Client: How can a binder hold on to a site where charged side chains surround a small hydrophobic patch? My target is the zinc finger DksA/TraR C4-type domain-containing protein from Actinomycetota.

Target sequence: MLDEATLSRLRSALEEQRENLRKEISEHGADPDSDEVQLDIERGFSDSAHSTAERSRLLSVVRALRSNLRDVERALAKIQLGTYGTCESCGRPISVERLEAIPWALLCIDCKRKGMAR

Starting minibinder, 65 residues: SRLVEAFKELLRRIMAAARDEAVRESAQIILTILEDEPHLLSEAKLEELFRKYQAMYREVLRRRQ

Consultant: It has to cover nonpolar surface while leaving polar groups with partners or water. All structures and binding effects here are computed, and would need confirming by experiment.

Client: If we make Ile30→Tyr and Glu35→Ser in binder helix 2, Glu37→Ile in the following loop and Lys52→Tyr in helix 3, do we lose affinity?

Consultant: The starting design has no reliable placement on the target, so its contacts are unknown. Yes, predicted affinity falls. The variant cannot be placed either, and we keep the start.

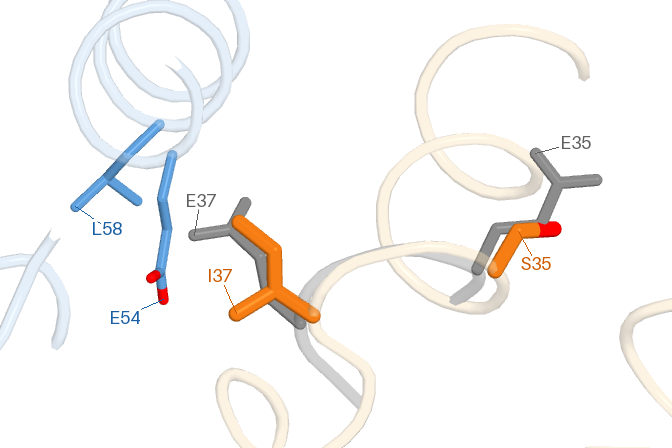
Glu37→Ile and Glu35→Ser near target Glu54 and Leu58, with the old binder overlaid on the new pose; old side chains are gray, new ones orange and target residues blue. In every panel, a dashed line is a polar contact in that particular model; the text goes by what most predictions agree on, which may be fewer bonds.

Client: Could Leu40→Phe in the loop and Lys45→Arg in helix 3 boost binding?

Consultant: No, they likely reduce it. They preserve hydrophobic character and positive charge, respectively, but no trustworthy contacts explain the loss.

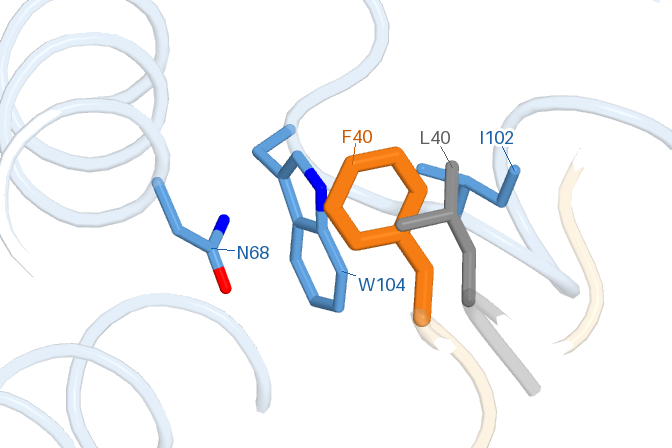
Leu40→Phe with target Asn68, Ile102 and Trp104.

Client: Do Ser26→Asn and Ile33→Gln in helix 2, with Glu37→Ala and helix 3's Tyr53→Lys, give better affinity than the start?

Consultant: No, poorer predicted affinity. Trading two bulky, largely hydrophobic residues for polar ones might disturb packing, though the binding geometry remains uncertain.

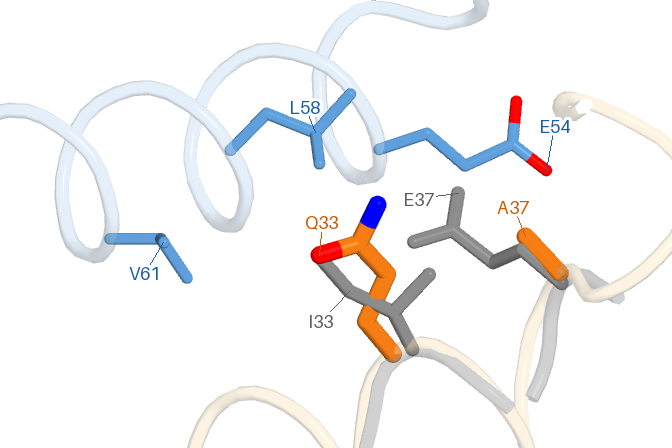
Glu37→Ala and Ile33→Gln in an overlay with target Glu54, Leu58 and Val61.

Client: Does Ile33→Asp with Leu40→Trp hurt or help?

Consultant: It hurts predicted binding. The new charge or the larger ring could be responsible; the structure is too uncertain to tell.

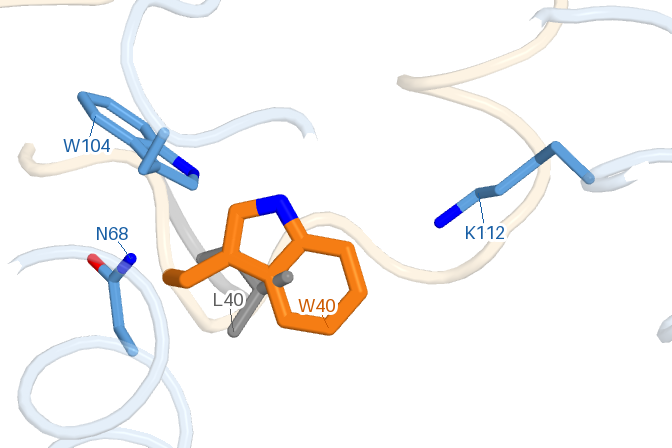
Leu40→Trp in an overlay with target Asn68, Trp104 and Lys112.

Client: Does Ala6→Arg in helix 1, with Ile33→Val, weaken or strengthen the grip?

Consultant: Neither, the modelled grip is essentially unchanged. Valine only trims a carbon from isoleucine, and no clear binding mode emerges. We adopt neither replacement.

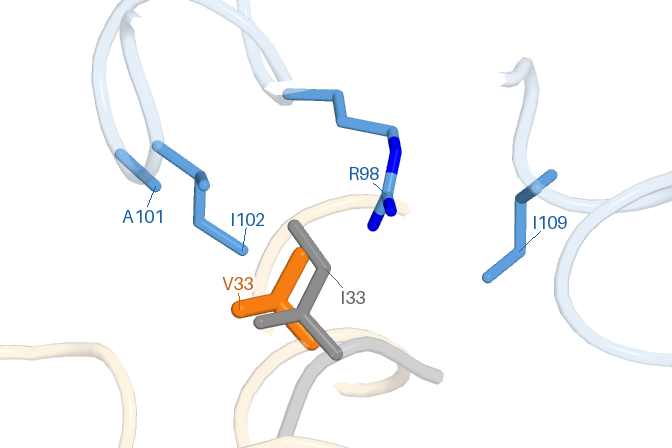
Ile33→Val with target Arg98, Ala101, Ile102 and Ile109.

Client: If we make Ile33→Glu and Glu35→Tyr, do we lose affinity?

Consultant: Yes, computed affinity falls. Each round with a polar residue at binder position 33 has fared worse, though always alongside other replacements. The start remains the best design so far.

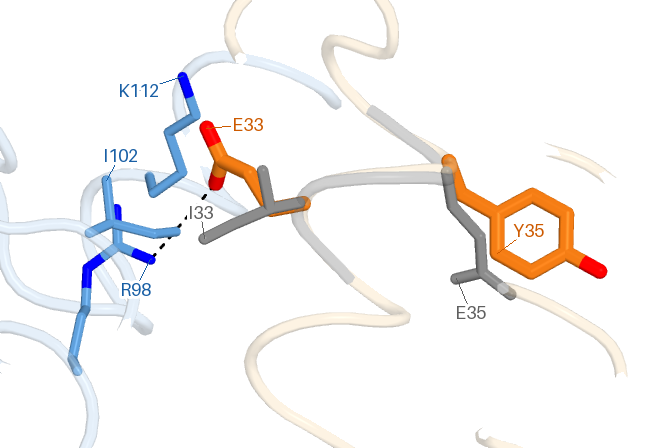
Ile33→Glu and Glu35→Tyr in an overlay with target Arg98, Ile102 and Lys112.

Client: Could Asp36→Glu in helix 2, with Leu40→Gln, boost binding?

Consultant: Yes, it likely boosts binding greatly, and we carry both forward. The binder now has a well-defined position. Its Glu36 lies against target Arg113 and forms a salt bridge with it, while Gln40 rests on target Ile102 and hydrogen-bonds to Trp104. Leucine's side chain cannot make that bond, which may explain the gain, but this round does not separate the two replacements.

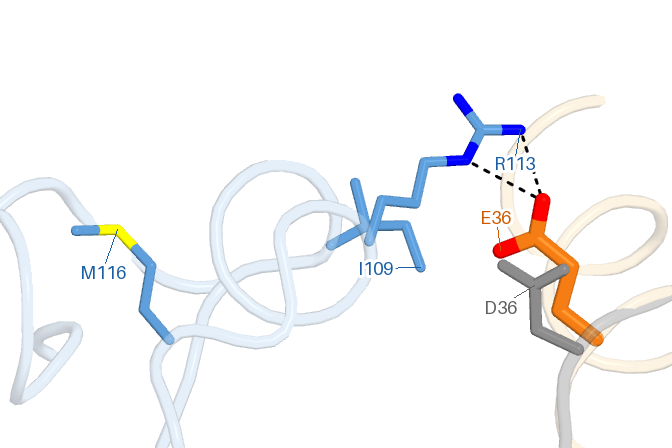
Asp36→Glu with target Ile109, Arg113 and Met116.

Client: Take Glu36→Asp and Gln40→Leu, plus Glu43→Arg and Val60→Ala at helix 3 positions with no lasting target contact. Is affinity better than in the best design so far?

Consultant: No, predicted affinity is far poorer. Asp36 still pairs with target Arg113 and touches Met116. Leu40 meets target Ile102 without the Trp104 hydrogen bond, and binder Ile29 loses target Arg98. The missing bond is one plausible cause.

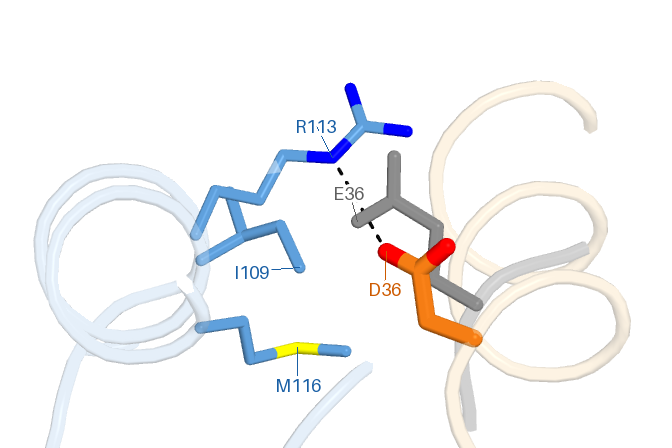
Glu36→Asp with target Ile109, Arg113 and Met116.

Client: The binder's loop residue Leu41 touches target Ala101, and its Lys45 hydrogen-bonds to the backbone of target Glu100. Do Leu41→Tyr and Lys45→Glu hurt or help?

Consultant: They hurt predicted binding badly, and the binder loses its defined position. Tyrosine may be too bulky there, while glutamate cannot donate that hydrogen bond and may repel Glu100.

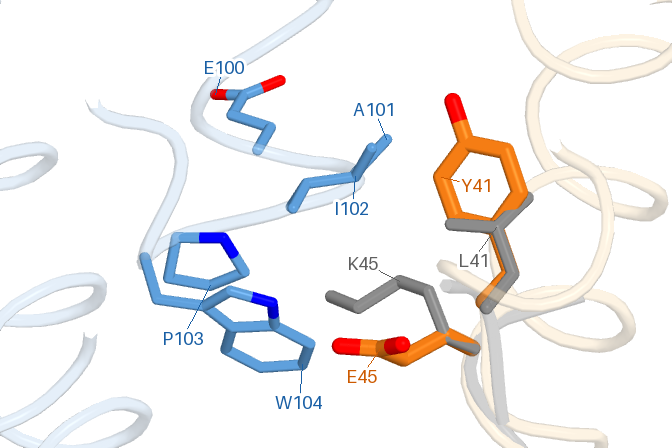
Leu41→Tyr and Lys45→Glu overlaid on the earlier pose, with target Glu100, Ala101 and Trp104.

Client: Ala22 in binder helix 2 has no stable target partner, whereas Gln40 meets target Ile102 and Trp104. Do Ala22→Glu and Gln40→Leu weaken or strengthen the grip?

Consultant: They weaken the modelled grip sharply. Leu40 touches both target residues but makes no hydrogen bond, and binder Glu36 loses its packing against Arg113. This suggests that hydrophobic contact alone is insufficient at position 40, although Glu22 could contribute to the loss.

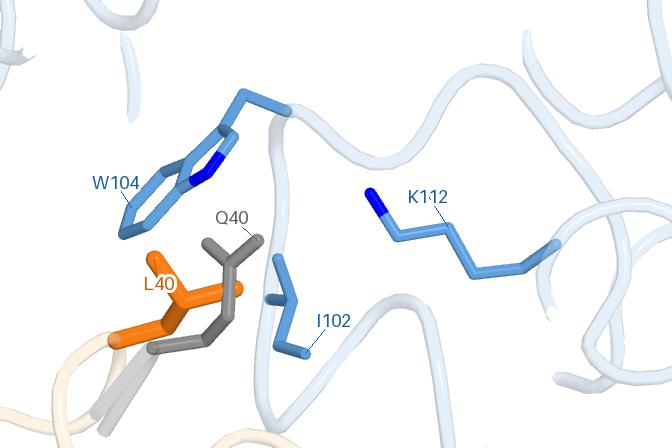
Gln40→Leu with target Ile102, Trp104 and Lys112.

Client: Binder Ser26 and Ile30 both lie against target Glu97, with the serine hydrogen-bonding to it. If we make Ser26→Ala and Ile30→Arg, do we lose affinity?

Consultant: Yes, predicted affinity falls steeply, leaving no dependable placement. Alanine lacks the bonding hydroxyl, and arginine may fit poorly despite its complementary charge.

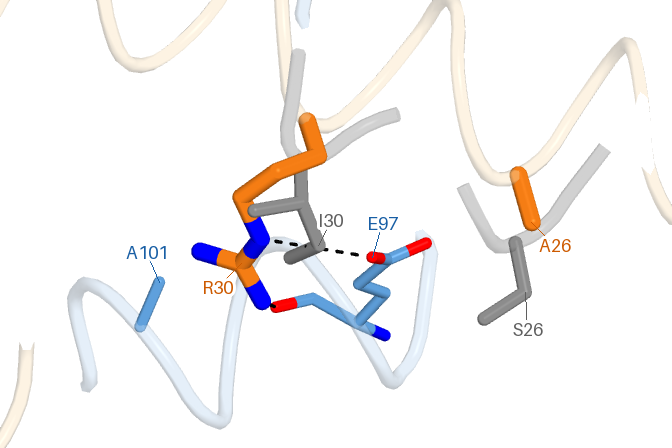
Ile30→Arg and Ser26→Ala with target Glu97 and Ala101.

Client: Thr32 in binder helix 2 touches target Ile109, while Glu47 in helix 3 has no consistent contact. Could Thr32→Ser and Glu47→Arg boost binding, together with Glu36→Asp and Gln40→Leu at the Arg113 and Trp104 contacts?

Consultant: No, they likely reduce it greatly, and the new contacts cannot be assigned. Losing Gln40 is again a suspect, perhaps compounded by losing threonine's methyl group.

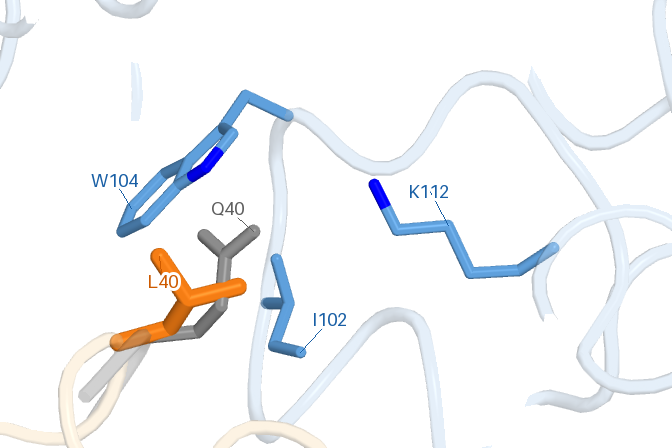
Gln40→Leu beside target Ile102, Trp104 and Lys112.

Client: Suppose that same Glu36→Asp and Gln40→Leu pair comes with Glu21→Pro in helix 2 and Val60→Ala, both at positions without regular target contact. Is affinity better?

Consultant: No, computed affinity is far poorer, with no settled binding mode. The glutamine's hydrogen bond is unavailable again, and proline may also alter the helix.

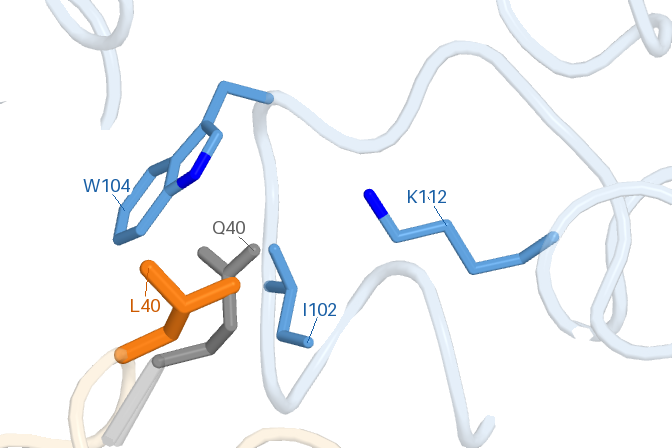
Gln40→Leu shown with target Ile102, Trp104 and Lys112.

Client: Binder Ile29 and Ile30, in helix 2, touch target Glu97, and Ile29 also meets Arg98. Binder Glu37 forms a salt bridge with Arg98 and leans on target Lys112. Do Ile29→Tyr, Ile30→Phe and Glu37→Gln, with Gln40→Ile at the Trp104 contact, hurt or help?

Consultant: They hurt predicted binding severely, and the placement becomes unreliable. Two aromatic rings may crowd the interface, while the other replacements remove a charge and a hydrogen-bonding group. I cannot single one out.

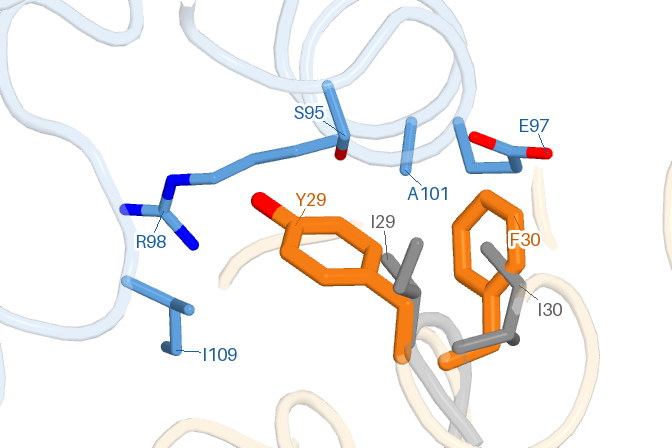
Ile29→Tyr and Ile30→Phe overlaid on the earlier pose, with target Ser95, Glu97, Arg98 and Ala101.

Client: With Ile30 against target Glu97 and Glu36 paired with target Arg113, do Ile30→His and Glu36→Trp weaken or strengthen the grip?

Consultant: They weaken the expected grip greatly, and no clear arrangement survives. Tryptophan cannot keep the salt bridge, and histidine's ring may fit less well than an aliphatic chain.

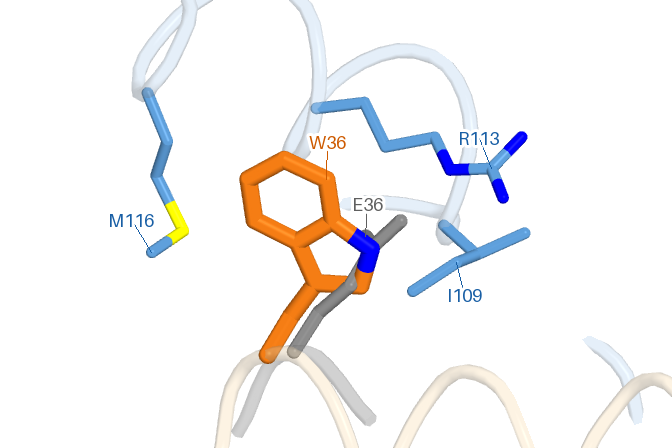
Glu36→Trp with target Ile109, Arg113 and Met116.

Client: Binder Ile33 touches target Arg98 and Ile102, while Ile30, Thr32 and Glu36 meet target Glu97, Ile109 and Arg113, respectively. If we make Ile30→Met, Thr32→Asp, Ile33→Val and Glu36→Asp, do we lose affinity?

Consultant: No, we gain predicted affinity, and all four are kept. Met30 reaches target Ala101 as well as Glu97. Asp32 stays against Ile109 and adds packing and a salt bridge with Arg113, while Val33 and Asp36 retain their predecessors' partners.

Elsewhere, binder Ile29 trades target Arg98 for Ser95, Glu37 gains target Ile102, and Lys45 loses its backbone hydrogen bond. A second carboxylate beside Arg113 and methionine's flexible reach may explain the gain, but neither is tested alone.

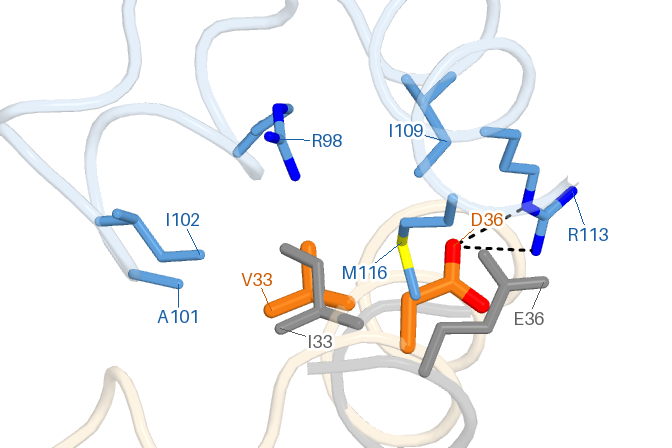
Ile33→Val and Glu36→Asp with target Arg98, Ile102, Ile109 and Arg113.

Client: Which design is best overall?

Consultant: That last one, which is predicted to bind far better than the start. It carries Ile30→Met, Thr32→Asp, Ile33→Val and Leu40→Gln, with position 36 back at its original aspartate.

Final sequence: SRLVEAFKELLRRIMAAARDEAVRESAQIMLDVLEDEPHQLSEAKLEELFRKYQAMYREVLRRRQ

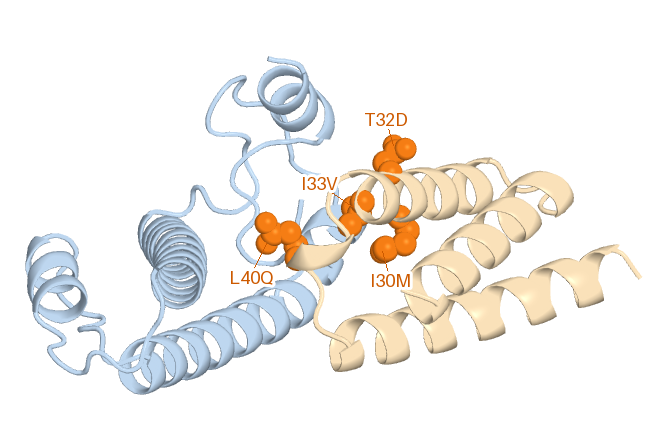
The whole final complex, with the target pale blue, the binder pale orange and side chains that differ from the start as orange spheres.

Client: What does this target want from a binder?

Consultant: The predictions favor an interface built mainly from helix 2 and the following loop. Glutamine at binder position 40 both covers target Ile102 and hydrogen-bonds to Trp104. Every round that removes it fares far worse, though none changes it alone.

They also favor acidic residues at binder positions 32 and 36 for target Arg113, with either aspartate or glutamate forming the bridge at 36, and at 37 for target Arg98 and Lys112. The target's own acids find partners too: binder Ser26 offers a hydroxyl to Glu97, and binder Lys52 a positive charge to Glu100. Nonaromatic hydrophobic side chains at binder positions 29, 30, 33, 41 and 49 supply the packing from target Ser95 to Ile102.

The predictions argue against purely hydrophobic residues at 40, removing the charge at 36 or 37 or the hydroxyl at 26, rings at 29, 30 or 41, and arginine at 30. Those warnings are inferences from combined replacements.